Designing a small binder for a NifU domain

The surface this binder covers combines the helical stretch at the start of the target chain with several loops, two of which carry cysteines. The target is the NIF system FeS cluster assembly NifU N-terminal domain-containing protein from Candidatus Kaiserbacteria, and the binder is a helical miniprotein of 66 residues. All structures here are computed, and every verdict on binding comes from those models, not from measurement.

Target sequence: MHNDVRDMYREEILEHYRHPMNFGTLKKPSHTISAANPLCGDRITLQLRVEKGIVREVAFEASGCAISIAAASLFSEWMKGKKLAQVQKVGEKKTQELIKAPISVARIQCVLLPYSALKKASNSTSSELTRPRKLG

Starting binder: NEEEKGATKEERIKKLREFIRFEKEILAKYMGLTPEEAERAYDAMPGNREAQDKFLEAVEKYLAAQ

A model of the two together, with the target as the first chain:
């Protein structure tokens, strides 16, 4: 237990939680995508400016746990300059590598929240912000 | 590849529950809360920056005390 708490809340994670890179909004995004973690209710809105398939700018706003915000900080910075298609292909694995912390089953969804949003991105035409509602 | 898939999955779920219980105990001890208050504070953290900052304060006190 002690080692798990130490690893998960190490100073590197908390620094990204307190001072996230790319936190905010873009003036002219090509994509605006939102996602939520159904286990804990964390939310992210991810904005990209994609030009000729290359991620040129990234911003995000989030309300979430420390690990999900830290993941968004690291993943958003890493994807700059990359091909969007490549980010979508490798982003699940890459996000986990960037965190470098032991990840439990429930916490993996916190880590992957920004990737979940990114995975919904398409080309620059017709991005959607919505999740379908279920009628129960 | 995985030789003990069922045991590994159940073991991970058990460790998650123990970890969450431990985090709630940290919150209670280092923020001076009853177990019931810590439960509510912990469960309120998703989407609540203020609640999460309080939890992280308790974690930092715990780690500093080790």
């Amino acid at each position: 237990m002690h080692n798990d708490v130490r690893d998960m809340y190490r100073e590197e994670i908390l620094e990204h939680y307190r001072h996230p890179m790319n936190f905010g909004t873009l003036k002219k995004p090509s994509h605006t995508i939102s996602a939520a973690n159904p286990l804990c209710g964390d939310r992210i809105t991810l904005q990209l400016r994609v030009e000729k398939g290359i991620v040129r700018e990234v911003a995000f706003e989030a309300s979430g746990c420390a690990i999900s915000i830290a993941a968004a900080s690291l993943f958003s910075e890493w994807m700059k300059g990359k091909k969007l298609a490549q980010v979508q292909k490798v982003g699940e694995k890459k996000t986990q590598e960037l965190i470098k912390a032991p990840i439990s089953v429930a916490r993996i969804q916190c880590v992957l929240l920004p990737y979940s949003a990114l995975k919904k991105a398409s080309n620059s035409t017709s991005s959607e912000l919505t999740r379908p509602r279920k009628l129960g | 590849n995985e030789e003990e898939k069922g045991a590994t999955k159940e073991e991970r779920i058990k460790k998650l529950r123990e970890f969450i219980r431990f985090e709630k105990e940290i919150l209670a001890k280092y923020m001076g809360l009853t177990p019931e208050e810590a439960e509510r504070a912990y469960d309120a953290m998703p989407g609540n920056r203020e609640a999460q900052d309080k939890f992280l304060e308790a974690v930092e006190k715990y780690l500093a005390a080790q």

Substitutions are always in the binder. Each variant is compared with the parent sequence, meaning the best design up to that point.

1. Problem: What happens with L16->W, E23->Y and V59->I? L16 rests on target A106, V59 touches target Y9, and E23 both hydrogen bonds to that tyrosine and pairs with target R107. Solution: The variant is predicted to impair binding severely, and the model cannot place it reliably. Losing the charge of E23 or crowding the interface with larger side chains could be responsible.

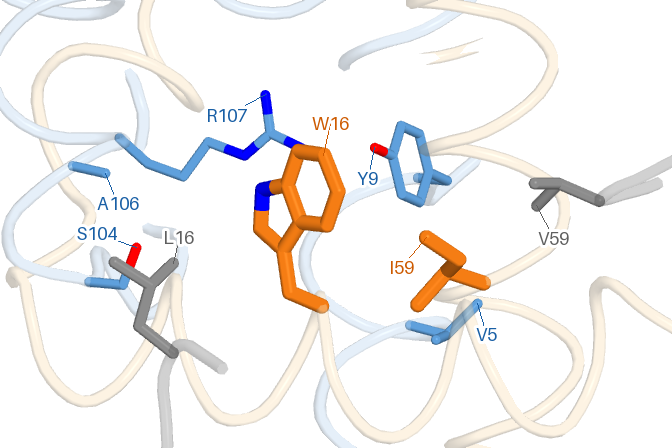
L16->W and V59->I near target Y9, A106 and R107, with old side chains gray, new ones orange and target residues blue. Throughout, dashed lines are the polar contacts of just the one model drawn; the text follows the consensus of the predictions, so the two can differ.

2. Problem: How do L16->F and L56->V fare? L16 meets target A106, while L56 lies against target Y9, L14 and Y17. Solution: The pair is predicted to be neutral. F16 additionally reaches target L39 and C40, and binder R49 gains a hydrogen bond to the backbone of target Y17. V56 gives up target Y9 and binder Y42 loses its bond to target R107, so gains and losses may cancel.

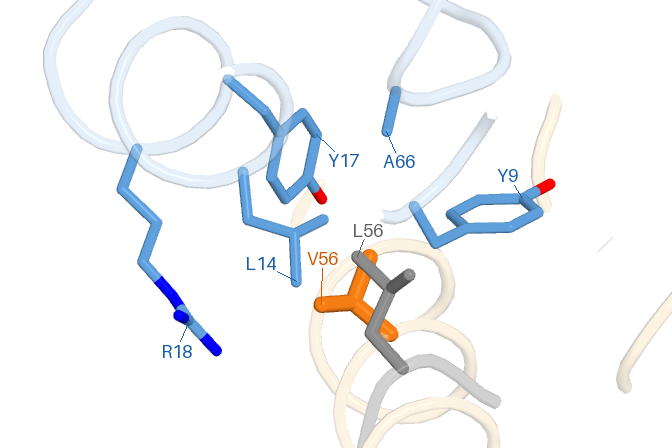
L56->V beside target Y9, L14 and Y17.

3. Problem: What follows from Y42->T, P46->A and Y62->S? Y42 hydrogen bonds to target R107, P46 sits on target C40, and Y62 bonds to target H2 while covering V5. Solution: This variant comes out far behind in the prediction, with no dependable binding arrangement. Shortening both tyrosines probably removes reach and packing at two separate sites.

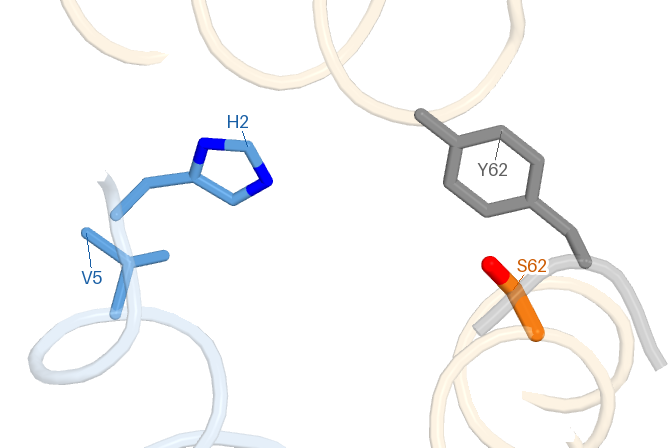
Y62->S beside target H2 and V5.

4. Problem: What do P46->V and G47->H do to a binder loop? P46 touches target C40, and G47 grazes target S63. Solution: Predicted binding is essentially unchanged. V46 only brushes target S63 and G64, H47 finds no lasting partner, and binder Y42 loses its bond to target R107. These contacts appear to be dispensable here.

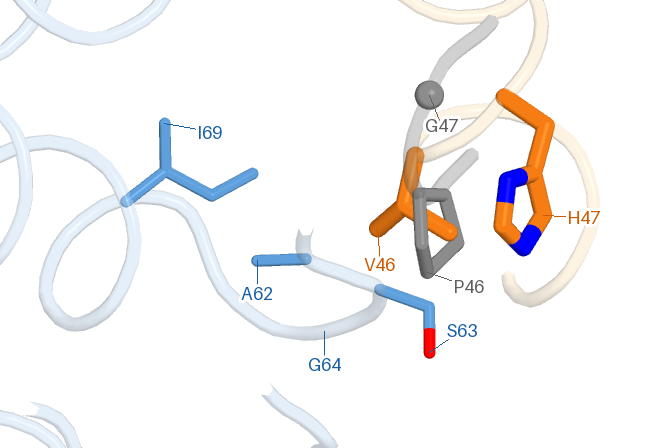
P46->V and G47->H near target S63 and G64.

5. Problem: What is the effect of E18->W with Y42->A? E18 just skims target M1, and Y42 bonds to target R107. Solution: The combination is predicted to be very damaging and yields no trustworthy complex. Variants 2 and 4 lose the Y42 bond without penalty, so the explanation may lie in the bulky tryptophan or in a role for the tyrosine ring within the binder's fold.

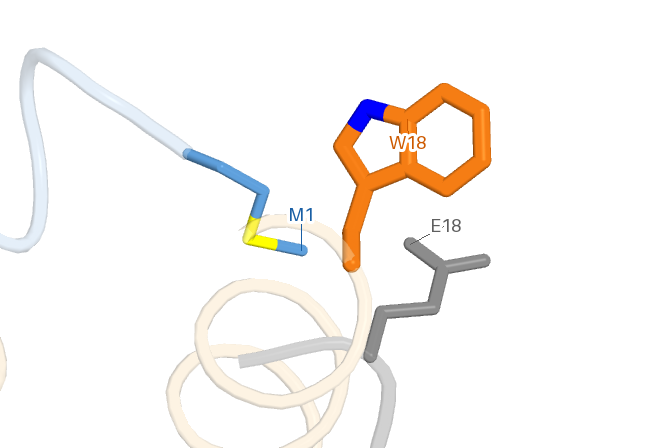
E18->W next to target M1.

6. Problem: How does the binder respond to K14->R, L16->Q and K54->A? Only L16 has a consistent partner, target A106. Solution: All three together are predicted to be tolerated, with no real gain. Q16 still leans on that alanine and the other two stay off the target, suggesting that this contact does not require a hydrophobic side chain.

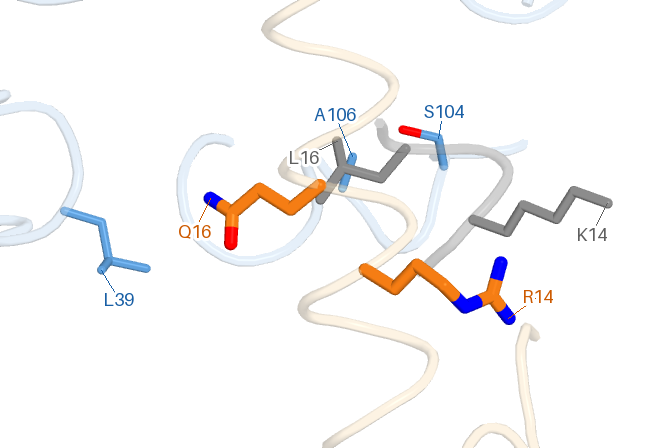
L16->Q and K14->R, with target L39, S104 and A106.

7. Problem: What comes of E4->V, L16->F and I20->N? L16 touches target A106, while E4 and I20 make no regular contact. Solution: This set is predicted to improve binding and becomes the parent sequence. F16 lies against target L39, C40 and R107, N20 hydrogen bonds to that arginine, and binder F19 picks up target A106. V4 has no partner yet. An amide suits an arginine neighbor, which may help, but no substitution is tested alone.

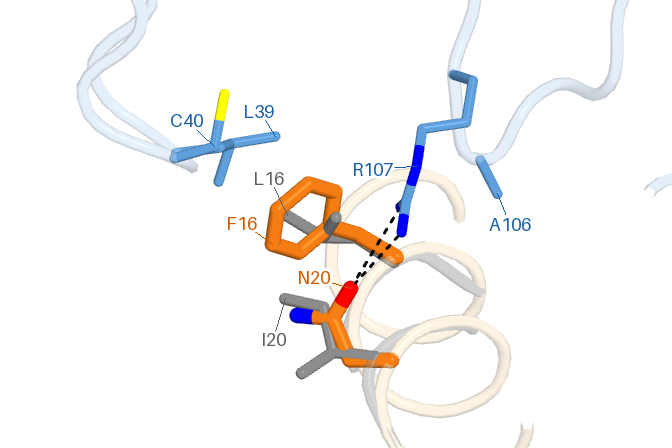
L16->F and I20->N near target L39, C40 and R107.

8. Problem: What about E2->P with L56->V? E2 has no stable contact, and L56 spans target Y9, L14 and Y17. Solution: The variant comes out ahead in the prediction, and both substitutions are kept. V56 retains target L14 and Y17, and binder R49 again bonds to the backbone of that tyrosine. Valine may allow a closer approach, though it brings no net gain in variant 2. P2 stays off the target but might steady the start of the first helix.

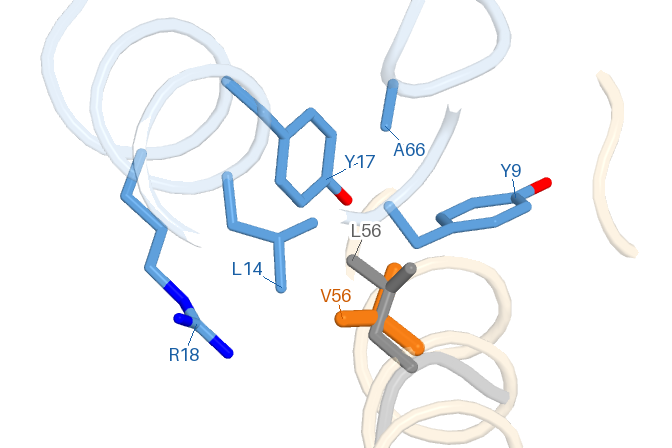
L56->V among target Y9, L14, Y17 and R18.

9. Problem: Where do K15->L and D53->G lead? K15 lies along target V105, and D53 hydrogen bonds to target Y17. Solution: They are predicted to be strongly deleterious. L15 touches target V105 and A106, but G53 makes no contact, and binder R49 loses its packing and side-chain bond with target Y17. The aspartate may organize this polar cluster, and glycine also tends to weaken helices.

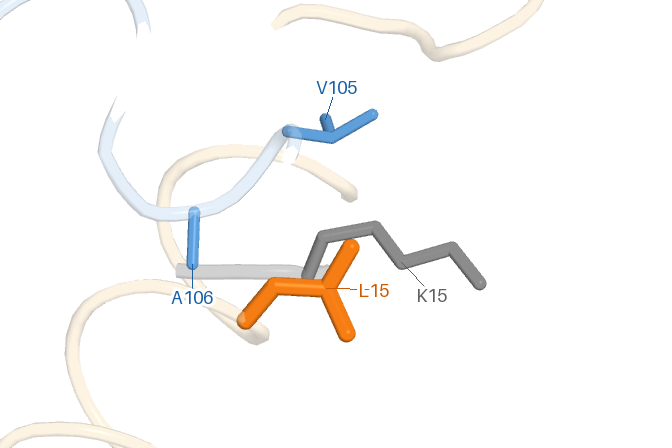
L15 replacing K15 beside target V105 and A106.

10. Problem: What changes with N20->A and E60->V? N20 bonds to target R107, while E60 touches target L14 and forms a salt bridge with R18. Solution: The predicted effect is neutral, so the parent sequence stays. A20 and V60 merely brush target R107 and L14, respectively. Neither polar link seems essential, which cautions against crediting N20 alone for variant 7.

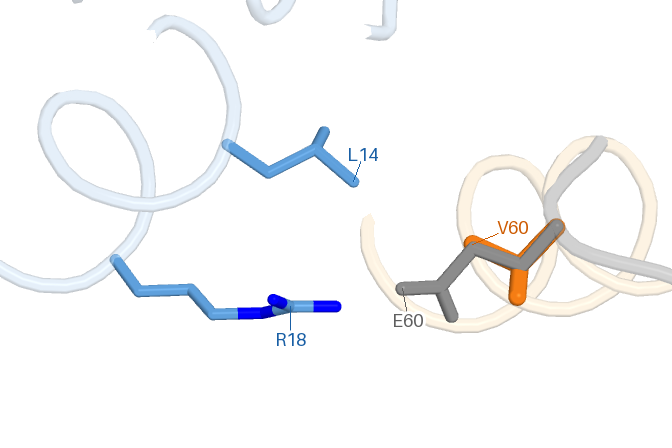
E60->V near target L14 and R18.

11. Problem: How do F19->Q, R49->M and E60->M play out? F19 nestles among target M1, D4, V5, M8, A106 and R107. R49 bonds to target Y17, and E60 pairs with target R18. Solution: Binding is predicted to be greatly impaired, and no convincing complex emerges. Since E60 is replaceable in variant 10, the lost aromatic ring and arginine are the likelier causes.

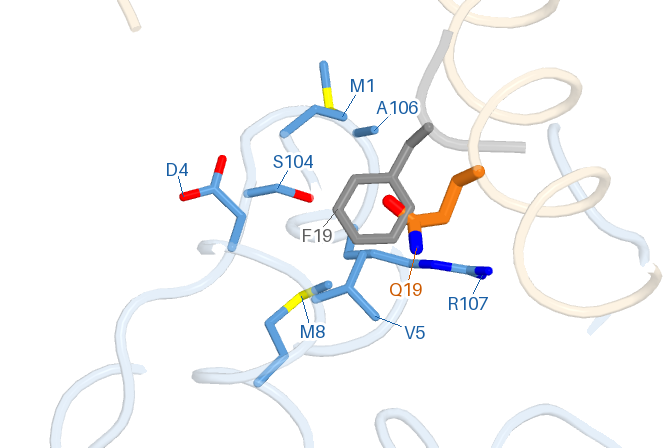
F19->Q amid target M1, D4, V5, M8, A106 and R107.

12. Problem: What results from K15->A and F22->L? K15 touches target V105, and F22 covers target M1, H2 and V5. Solution: The variant comes out level in the prediction and is not adopted. A15 meets target V105 and A106, while L22 keeps target M1 and V5. Smaller nonpolar side chains apparently supply enough packing at both sites.

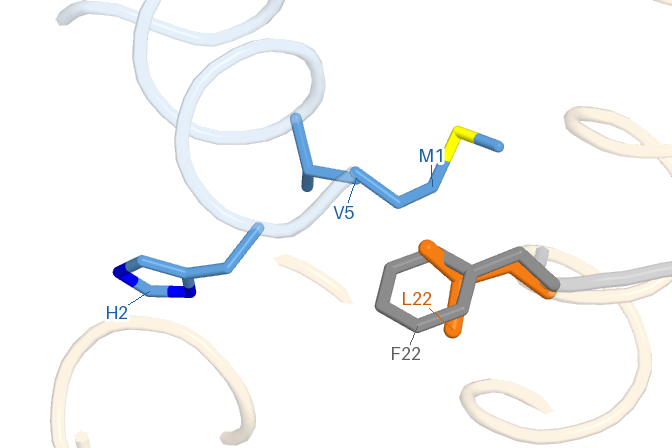
F22->L beside target M1, H2 and V5.

13. Problem: What do F16->Q, A38->V and Y62->F bring? F16 rests on target L39 and C40, A38 has no target partner, and Y62 bonds to target H2. Solution: The prediction puts this variant far behind. Q16 touches target L39 and A106, V38 stays off the target, and binder Y42 loses its bond to target R107. F62 still meets target H2 and V5 but cannot hydrogen bond. Glutamine at 16 is tolerated in variant 6, so the missing hydroxyl or the branched valine within a helix may matter more.

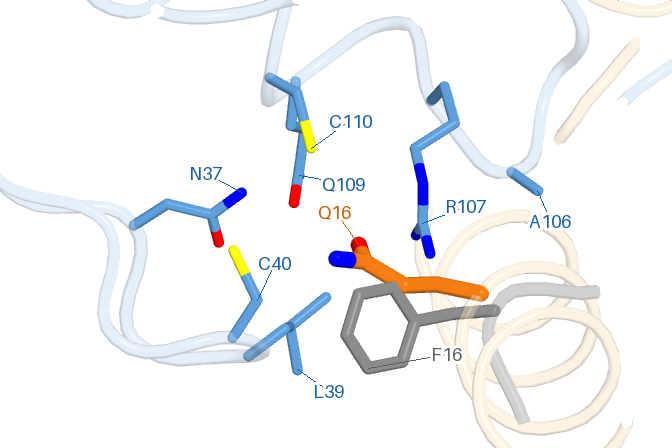
F16->Q near target L39, C40 and A106.

14. Problem: What happens with three leucines, F22->L, A51->L and F55->L? F22 covers target M1, H2 and V5, F55 touches target Y9, and A51 has no regular contact. Solution: The trio is predicted to be beneficial and forms the new parent sequence. L22 keeps target M1 and V5, L51 stays off the target, and L55 only grazes target Y9, which binder F19 now reaches. Binder I26, Y62 and L63 all lose target V5. The contacts do not readily explain the gain, which might come from repacking inside the binder.

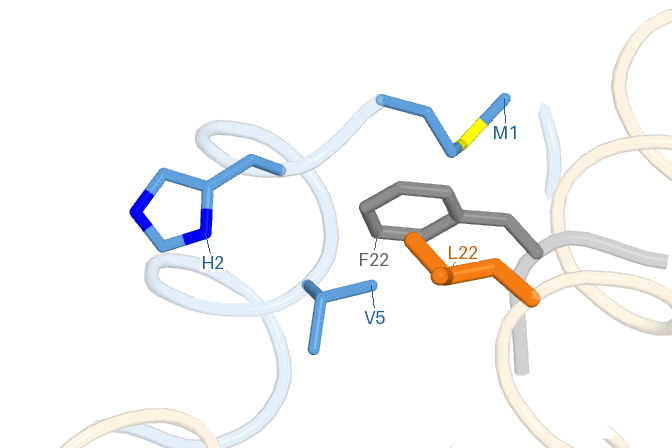
F22->L with target M1, H2 and V5.

15. Problem: How do K15->L, F19->L and E23->K fare? K15 touches target V105 and A106, F19 is surrounded by target side chains, and E23 links target Y9 and R107. Solution: A large loss of binding is predicted. L15 shifts to target M1, L19 keeps only target M1 and R107, and binder Y42 loses its bond to that arginine. K23 puts a positive charge beside the same arginine, so repulsion probably compounds the poorer packing.

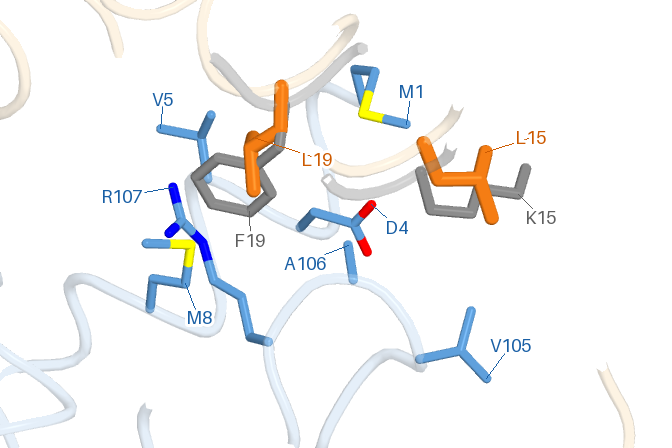
F19->L and K15->L near target M1, V5, V105 and R107.

16. Problem: What is the effect of K15->R with F19->Q? K15 lies on target V105 and A106, while F19 bridges the target's first helix and its loop around R107. Solution: The pair is predicted to be deleterious. R15 adds a salt bridge to target D4, but Q19 retains only target A106 and R107. The new charge pair seemingly cannot make up for a ring that fills this largely hydrophobic hollow.

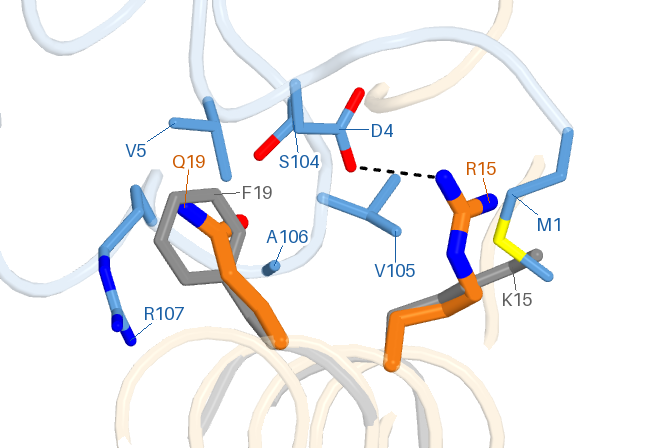
F19->Q and K15->R near target D4, A106 and R107.

17. Problem: What follows from E18->P, V59->A and Y62->T? E18 grazes target M1, V59 touches target Y9, and Y62 bonds to target H2. Solution: These are predicted to be highly damaging, leaving the binder's placement uncertain. A proline in mid-helix could distort the segment carrying F19, while the two smaller side chains probably sacrifice contacts.

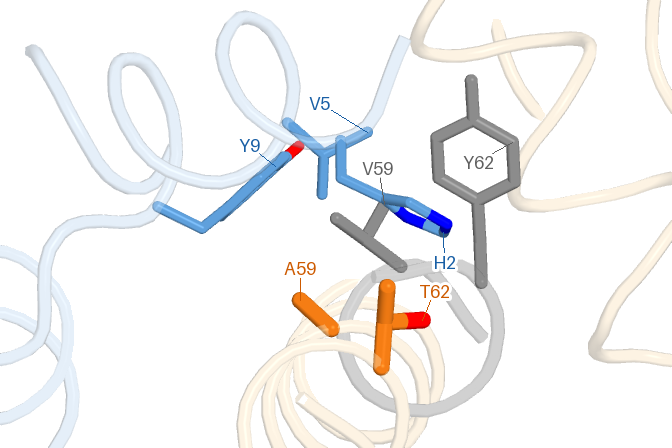
V59->A and Y62->T near target H2, V5 and Y9.

18. Problem: What comes of N1->M, D53->I and V59->M? N1 has no lasting partner, D53 bonds to target Y17, and V59 touches target Y9. Solution: The variant falls far behind in the prediction. Binder M1 stays off the target, and M59 reaches target V5 as well as Y9. I53 hardly meets target Y17, and binder R49 again loses its side-chain bond there. The parallel with variant 9 suggests that this tyrosine needs its polar partners.

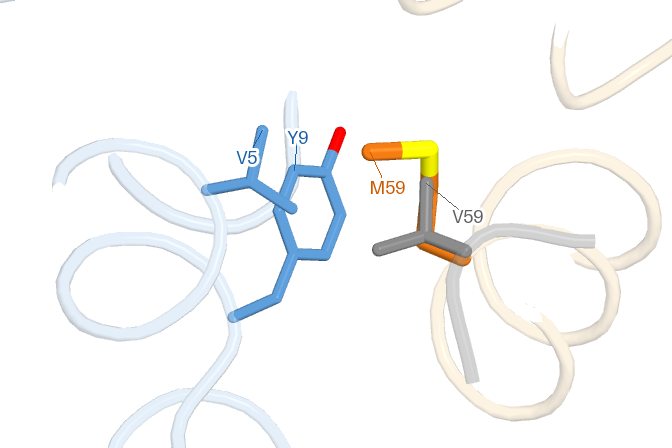
V59->M beside target V5 and Y9.

The best design overall is variant 14, which comes out far ahead of the start in the prediction and has a confidently modelled interface. It carries E2->P, E4->V, L16->F, I20->N, F22->L, A51->L, F55->L and L56->V. In this model, binder V4 also touches target I108.

Final binder: NPEVKGATKEERIKKFREFNRLEKEILAKYMGLTPEEAERAYDAMPGNRELQDKLVEAVEKYLAAQ

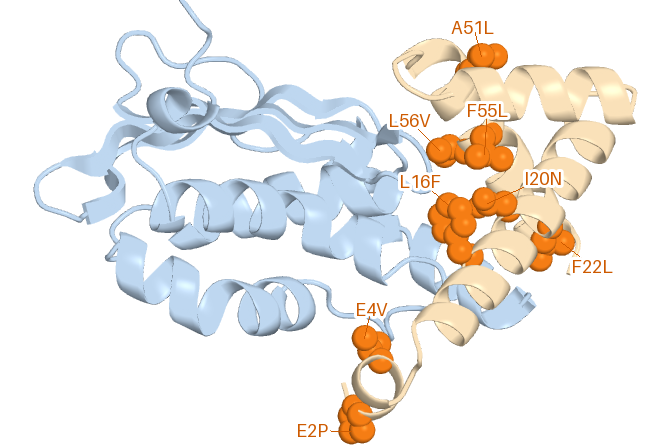
The final complex, with the target pale blue, the binder pale orange and side chains that differ from the start as orange spheres.

What does this target want from a binder? Since substitutions come in groups, the assignments remain inferences. The predictions favor an aromatic ring at binder position 19, wedged between target M1, V5, M8 and the A106 loop. They also favor an acid at 23 for target Y9 and R107, arginine at 49 and aspartate at 53 for target Y17, and tyrosine at 62 for target H2. Modest hydrophobic side chains suit binder positions 22, 56 and 59, while 16, 20, 46 and 60 allow more freedom. The changes to avoid are shrinking binder F19, Y42 or Y62, placing a positive charge at 23, stripping the polar partners from target Y17, and putting proline or glycine in the middle of an interface helix.